Scientist: The target is a universal stress protein from Chloroflexota.

Target sequence: MYDTILVPLDGSELAKAIIPHVKAMAAGHQAEVILLHVLPATGVVPDVAAKERQEAEEELSEVEDELIKDGVKARKAIRHGADPAAEIVDYADVNDIDLIAMSTHGRSGVGRWVWGSVASRVLRGTSAPILLIRSPGAPVSVG

Starting binder sequence: MSEEERRMRIIAYDIIFVILEVSREEGGIVAIELIHRYPNGTYVFRATTEDGEEFKITIKRIN

Here is the predicted structure of the unmutated complex.
């Protein structure tokens, strides 16, 4: 039984494509969904960092509102780090995450049969169960 | 997690990744979830199709 589902988002439509599947999973388990966005390591340059933070907050709030509207418990998390996979793994460990939901392709959804770099490193770095969802519209070579 | 456990995990998820990526026909598999991992290293997944049918995939190292 999953109590918490971690959903890393990176601003891409491919990553957001998993939300309908996550919603169904969370409703069936009465689980809380944690929407996580990892931003670059925080420097002291305020205007670039502020814009990136605002864009991430808007993305997370939009998805959070959709989940809450449908009766799914949800909350947002923003972390900073140079390696998104490392931040995802650390977040999952520290917060006792029961399930990490990821799409087969993320920001760089290239039409070949390989893991995205973040997903591959998350897979290798944690023992947490993963829900893997095929992204709609992921490129497929036409033979 | 031990190196052996990590290797088995990677192999198991590589297999289901391939299954997901090749299942592109209408009504194909759209999501695969780990539902149990046994102490002996056996992985059991639930595969869900576009139409909502569910299948079990069991992956076990034989040596």
């Amino acid at each position: 039984m999953y109590d918490t589902i971690l959903v890393p988002l990176d601003g891409s439509e491919l990553a957001k494509a998993i939300i309908p599947h996550v919603k169904a999973m969370a409703a069936g388990h009465q689980a809380e969904v944690i929407l996580l966005h990892v931003l670059p390591a925080t420097g002291v340059v305020p205007d670039v960092a502020a814009k990136e933070r605002q864009e991430a907050e808007e993305e997370l709030s939009e998805v959070e509102d959709e989940l809450i509207k449908d009766g799914v418990k949800a909350r947002k998390a923003i972390r900073h780090g140079a390696d998104p996979a490392a931040e995802i793994v650390d977040y999952a460990d520290v917060n006792d995450i029961d399930l990490i939901a990821m799409s087969t392709h993320g920001r760089s959804g290239v039409g070949r049969w390989v893991w995205g770099s973040v997903a591959s490193r998350v897979l290798r770095g944690t023992s947490a169960p993963i829900l893997l969802i095929r992204s709609p519209g992921a490129p497929v070579s036409v033979g | 997690m031990s190196e052996e456990e990590r290797r088995m995990r990677i192999i198991a998820y590589d297999i289901i990744f391939v299954i997901l990526e090749v299942s592109r026909e209408e009504g194909g598999i759209v999501a695969i979830e780990l539902i149990h991992r046994y102490p002996n290293g056996t992985y059991v997944f639930r595969a869900t199709t576009e139409d909502g049918e569910e299948f079990k995939i069991t992956i076990k190292r034989i040596n």

Colleague: All structures and binding outcomes here are computed predictions, not measurements.

Scientist: The first step is E33→V, in the binder's first strand, where the glutamate rests against the target's M25. Would that help or hurt?

Colleague: It is predicted to help, and becomes the running best. Valine keeps the M25 contact and adds the target's L131. A branched, nonpolar side chain probably suits both the strand and this greasy patch better than a charged one.

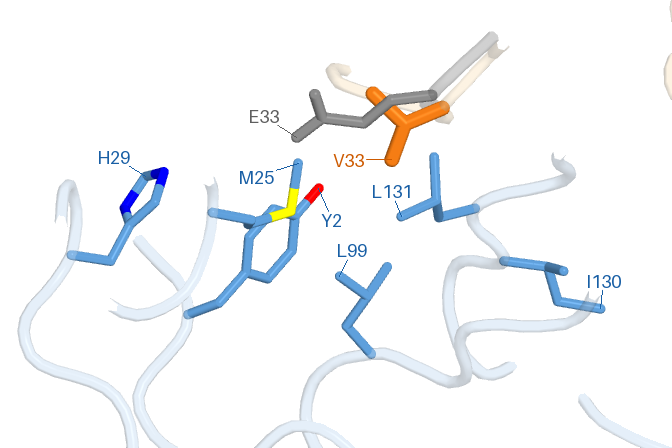
E33→V is shown near the target's M25 and L131, with the old side chain gray, the new one orange and target residues blue. Each close-up shows one of several predicted models, with close polar atoms joined by dashes; the description keeps to bonds found in a majority of the models.

Scientist: F17→I/E21→L alters the binder's helix. F17 touches the target's T104, and E21 hydrogen-bonds to it. Does binding improve or worsen?

Colleague: Predicted binding improves, so both changes stay. I17 lies against the target's W115 and L132, and L21 against its T104 and W113. The binder's Y13 and I16 also gain contact with L132, and its R24 gains a backbone hydrogen bond to the target's R134. Better hydrophobic packing may outweigh the lost glutamate bond, though neither change can be credited separately.

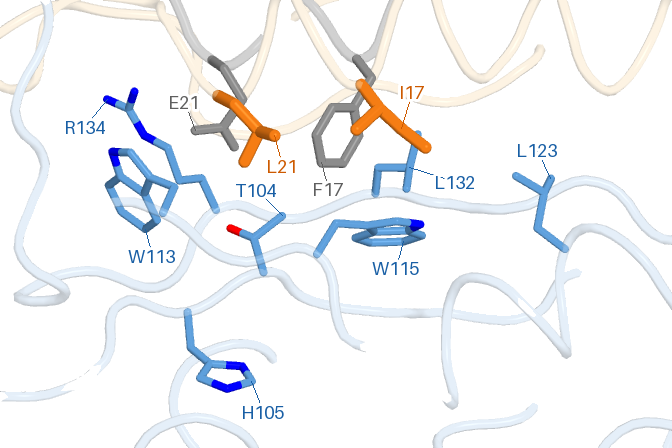
F17→I/E21→L is shown with the target's T104, W113, W115 and L132.

Scientist: Next is L21→M/S23→E/I35→V. L21 sits against the target's T104 and W113, loop residue S23 makes a backbone hydrogen bond to its R134, and strand residue I35 grazes its Y2. Does binding go down?

Colleague: Yes, predicted binding goes down, and the changes are dropped. M21 keeps W113 and gains a backbone bond to R134, but loses T104. V35 still grazes Y2. Positions 23 and 24 both lose their bonds to R134, which may be the cost. Despite its opposite charge, E23 hardly reaches that arginine.

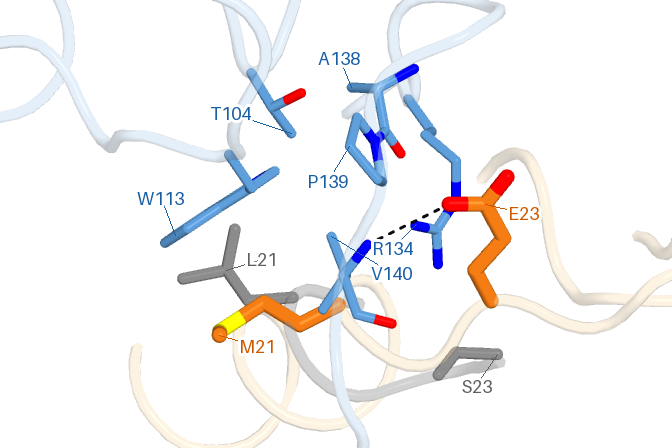
L21→M and S23→E are shown with the target's T104, W113 and R134.

Scientist: E26→P replaces a loop residue with no lasting target contact. Does recognition improve?

Colleague: No, predicted recognition worsens, so E26 stays. Proline makes no steady contact either, but the binder's L20 and R24 lose backbone bonds to the target's R134. Its rigid ring probably disfavors the loop shape those bonds need.

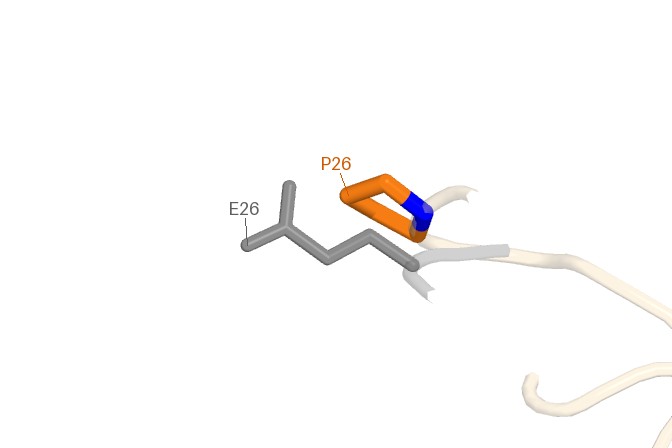
E26→P is shown, with no target residue close enough to draw.

Scientist: In R6→I/A31→E, the helix arginine hydrogen-bonds to the backbone of the target's R124, and the strand alanine brushes its H21, L131, L132 and I133. Is binding stronger than for the running best?

Colleague: No, predicted binding weakens sharply, and the pair is discarded. No reliable pose emerges. Isoleucine cannot donate arginine's side-chain hydrogen bonds, and glutamate would bring charge into a mostly nonpolar spot. Either could be responsible.

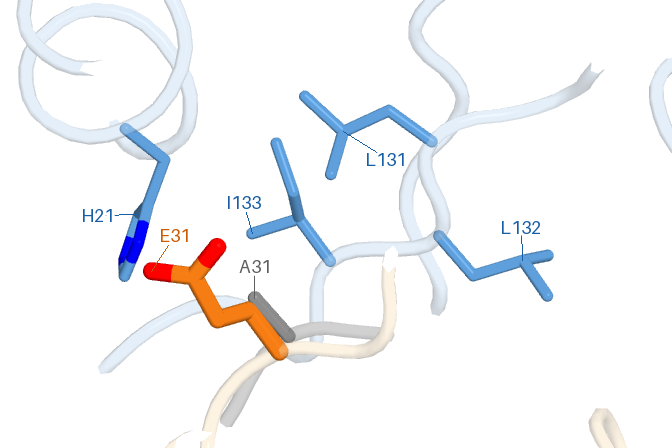
A31→E is laid onto the earlier design's pose, beside the target's H21, L131, L132 and I133.

Scientist: L21→W enlarges the side chain lying against the target's T104 and W113. How does predicted affinity change?

Colleague: It falls steeply, and leucine stays. The binder no longer has a dependable placement. Since this is the only change, tryptophan is probably too bulky for the space that leucine fills.

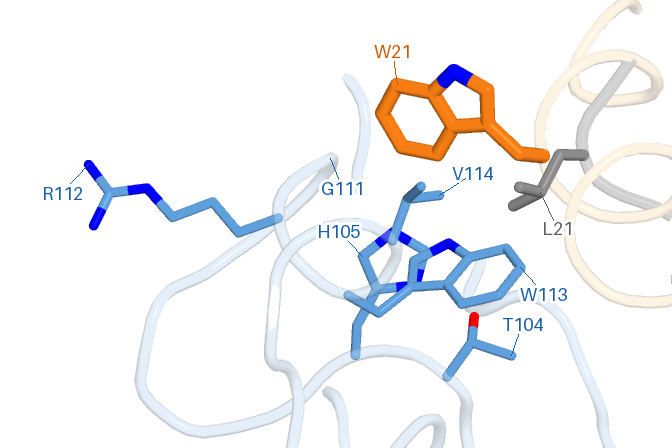
L21→W is shown with the target's T104, W113 and V114.

Scientist: K56→E reverses a charge in the binder's third strand, with no steady contact on the target. Help or hurt?

Colleague: Neither, really, in the prediction, so the running best stands. E56 also stays clear of the target, which probably explains it. The binder's E25 picks up the target's W113 without evident benefit.

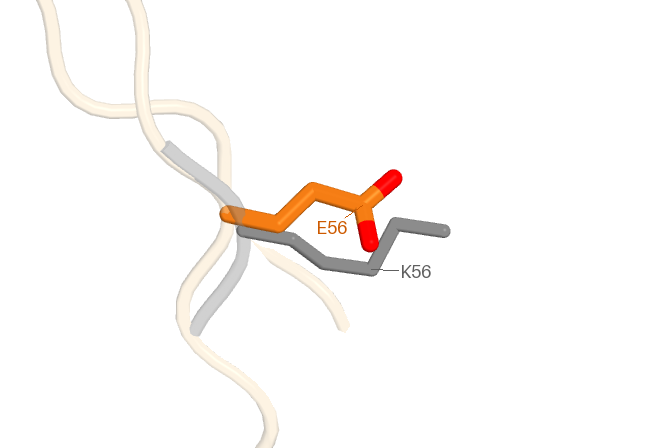
K56→E is shown, with no target residue within drawing range.

Scientist: Now take L34→P/R37→V/K56→E. In the first strand, L34 touches the target's P129 and makes a backbone hydrogen bond to its Y2. R37 and K56 have no regular contacts. Does binding improve or worsen?

Colleague: It is predicted to improve, and all three carry forward. P34 keeps both interactions, presumably bonding through its carbonyl, since proline has no backbone NH. V37 and E56 stay off the target, while the binder's R6 gains a bond to the backbone of the target's T126. K56→E was neutral alone, which points to the other two. Proline may steady the strand, but the contacts don't settle it.

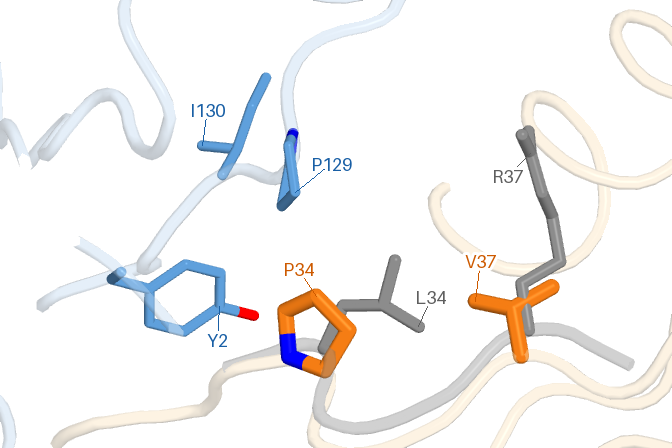
L34→P and R37→V are shown with the target's Y2, P129 and I130.

Scientist: N40→D adds negative charge to a binder loop that makes no stable target contact. Does binding drop?

Colleague: No, predicted binding stays level, and the change isn't kept. Aspartate is similar in size and likewise has no partner on the target.

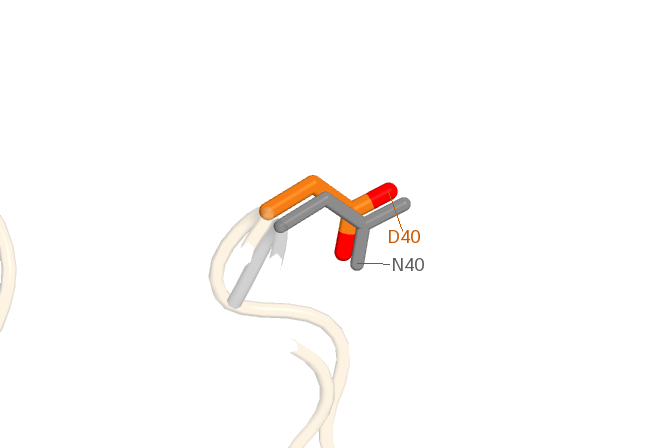
N40→D is shown, with no target residue near enough to include.

Scientist: What about R6→T/L21→M/A31→Y? R6 now bonds to the backbone of the target's R124 and T126, L21 touches its W113 and V114, and A31 skims the patch around its L131. Is recognition better?

Colleague: No, predicted recognition is much worse, and all three are dropped. Y31 packs against the target's H21, M25, L131 and I133. But T6 has no steady contact, M21 loses V114, and the binder's L20 loses its backbone bond to the target's R134. The new packing apparently cannot repay those losses, or the tyrosine itself shifts the binder.

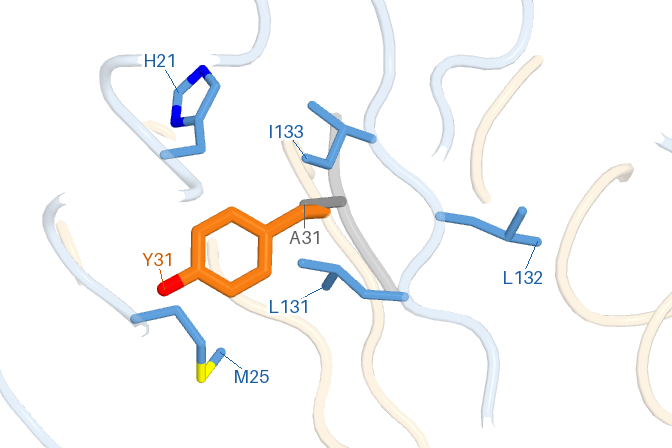
A31→Y is shown with the target's H21, M25, L131 and I133.

Scientist: V22→T/E26→P changes the end of the helix and the following loop. Neither residue consistently touches the target. Does this strengthen binding?

Colleague: No, predicted binding weakens, and the running best stands. Neither new residue makes steady contact. The binder's L20 gains the target's I133 but loses its bond to R134, while R6 loses the target's T126 and L21 its V114. Given the earlier step, I suspect the proline.

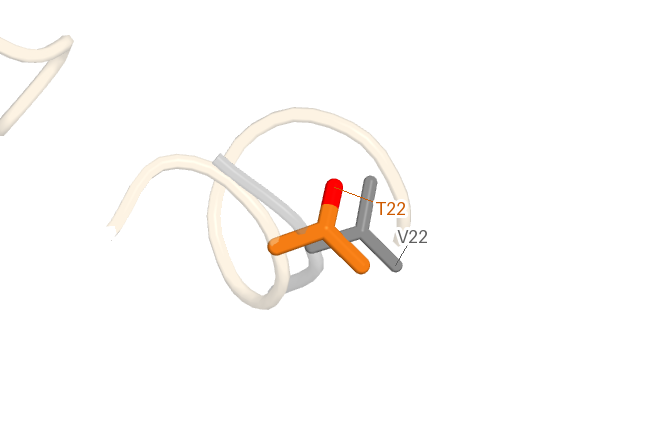
V22→T is shown, with no target residue close enough to appear.

Scientist: Then consider E26→P alone on this running best, where E26 still has no steady partner. What happens to predicted affinity?

Colleague: It falls, so glutamate remains. P26 stays off the target, and the same three interactions disappear, although the binder's L20 gains the target's T104 and R24 gains its V140. The proline is enough to cause those losses, probably by reshaping the loop.

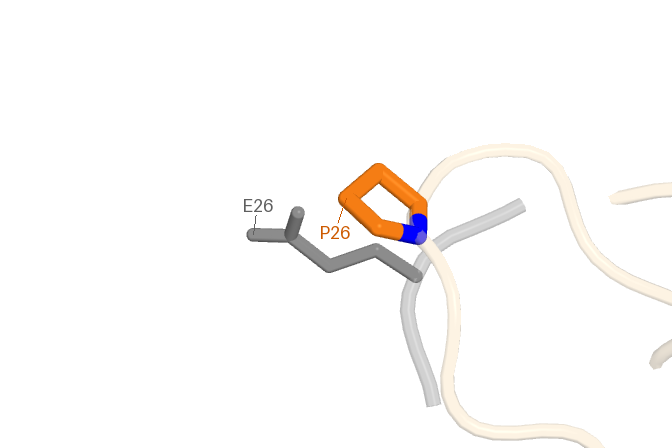
E26→P is shown without target residues, as none lies close enough.

Scientist: I16→V/V22→T makes two changes in the helix. I16 leans on the target's L132, and V22 has no lasting contact. Would that help or hurt?

Colleague: It is predicted to help, giving a new running best. V16 only grazes L132 and T22 stays off the target, but the binder's I32 now packs against L132. The smaller valine may let the strand settle closer, though threonine's share can't be separated.

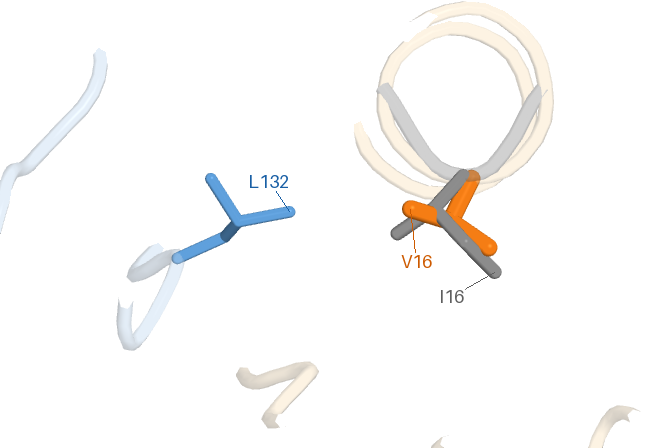
I16→V is shown beside the target's L132.

Scientist: With R6→L/G28→W, R6 starts out bonded to the backbone of the target's R124 and T126, and the loop glycine just brushes its R134. Better or worse?

Colleague: Far worse in predicted binding, so neither stays. L6 touches R124 without the hydrogen bonds, and W28 finds no steady partner. The binder's I29 loses its backbone bond to R134, and E25 loses the target's W113. Both ends of the interface seem to suffer, perhaps partly because the loop needs glycine's flexibility.

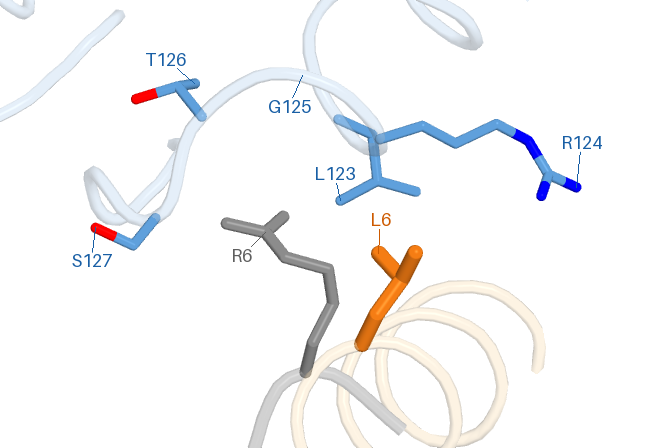
R6→L is shown with the target's R124, G125 and T126.

Scientist: Next is R6→H/Y13→W/I29→Y. R6 has those same bonds. Y13, in the helix, lies against the target's L123, I130 and L132 and hydrogen-bonds to the I130 backbone. Loop residue I29 makes a backbone bond to its R134. Does binding go down?

Colleague: Yes, predicted binding drops a long way, and the changes are discarded. Y29 keeps its backbone bond. H6 touches R124 and W13 retains tyrosine's packing partners, but both lose their hydrogen bonds, and the binder's I32 stops packing on L132. The likely lesson is that packing cannot replace well-placed hydrogen-bond donors, though no change is isolated here.

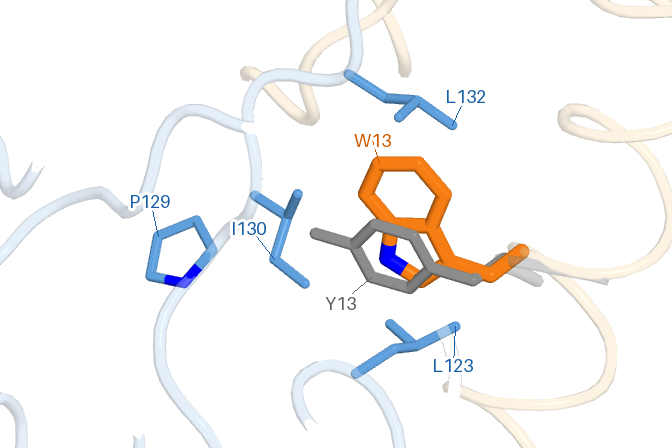
Y13→W is shown with the target's L123, I130 and L132.

Scientist: Y13→R/I17→R/L21→E puts charges along one helix face. Y13 covers the target's L123, I130 and L132, I17 meets its W115 and L132, and L21 its W113 and V114. Does recognition improve?

Colleague: No, predicted recognition worsens greatly, and none is kept. There is no trustworthy pose. Burying charges against this hydrophobic surface is probably too costly. The starting binder docks with E21, so that glutamate alone is an unlikely explanation.

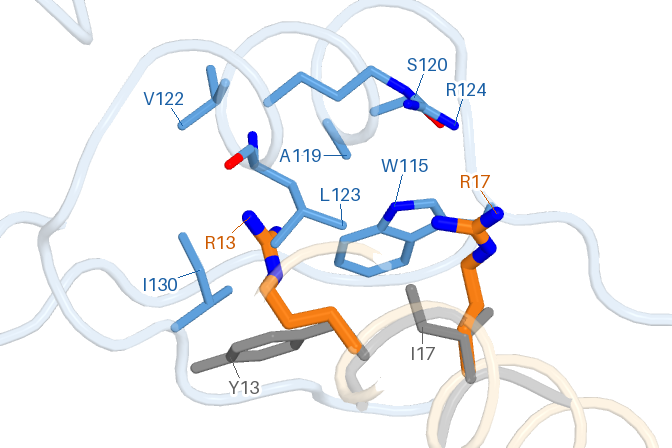
Y13→R and I17→R are laid onto the earlier design's pose, near the target's W115, L123 and I130.

Scientist: In Y13→K/R24→K, the tyrosine packs around the target's I130 and bonds to its backbone, while R24 makes a backbone bond to its R134. Does this beat the running best?

Colleague: No, predicted binding is far weaker, with no convincing pose, and the running best stands. Lysine at 24 preserves the charge and could keep a backbone bond, so I suspect position 13, where a charged chain replaces a ring among nonpolar residues.

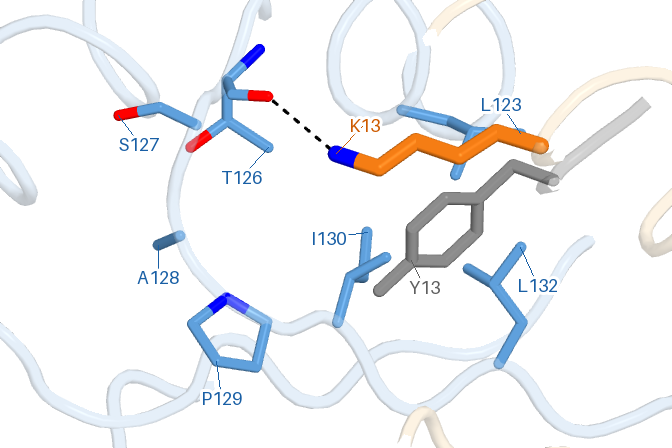
Y13→K is shown with the target's L123, I130 and L132.

Scientist: Which design is best overall?

Colleague: The one carrying I16→V/F17→I/E21→L/V22→T/E33→V/L34→P/R37→V/K56→E. Its predicted binding is far better than the starting binder's, and its interface is modelled with confidence.

Final binder sequence: MSEEERRMRIIAYDIVIVILLTSREEGGIVAIVPIHVYPNGTYVFRATTEDGEEFEITIKRIN

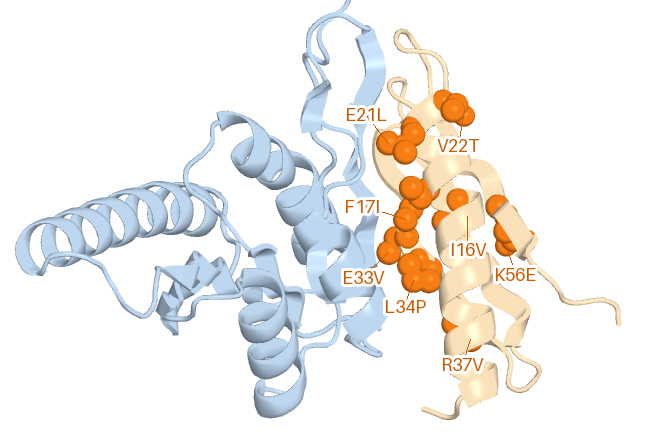
The whole final complex is shown, with the target pale blue, the binder pale orange and side chains that differ from the start as orange spheres.

Scientist: So what does this target want from a binder?

Colleague: The predictions favor hydrogen bonds to its backbone alongside well-fitted hydrophobic packing. The binder's R6 and R9 bond to the target's backbone between L123 and A128, and Y13 supplies both a ring and a bond to the target's I130. Every variant replacing R6 or Y13 fares far worse, though always with other changes, and R9 is never varied.

Medium-sized aliphatic residues are favored at binder positions 17 and 21, against the target's W113, V114, W115 and L132, with valine sufficient at 16. In the strand, V30 and I32 pair backbone to backbone with the target's R134 and L132, V33 covers its M25 and L131, and P34 fits against its P129.

The predictions argue against tryptophan at 21 and proline at 26, which appears to disturb the backbone bonds around the target's R134. Less certainly, they disfavor charges on the helix's hydrophobic face and larger residues in place of G28 or A31.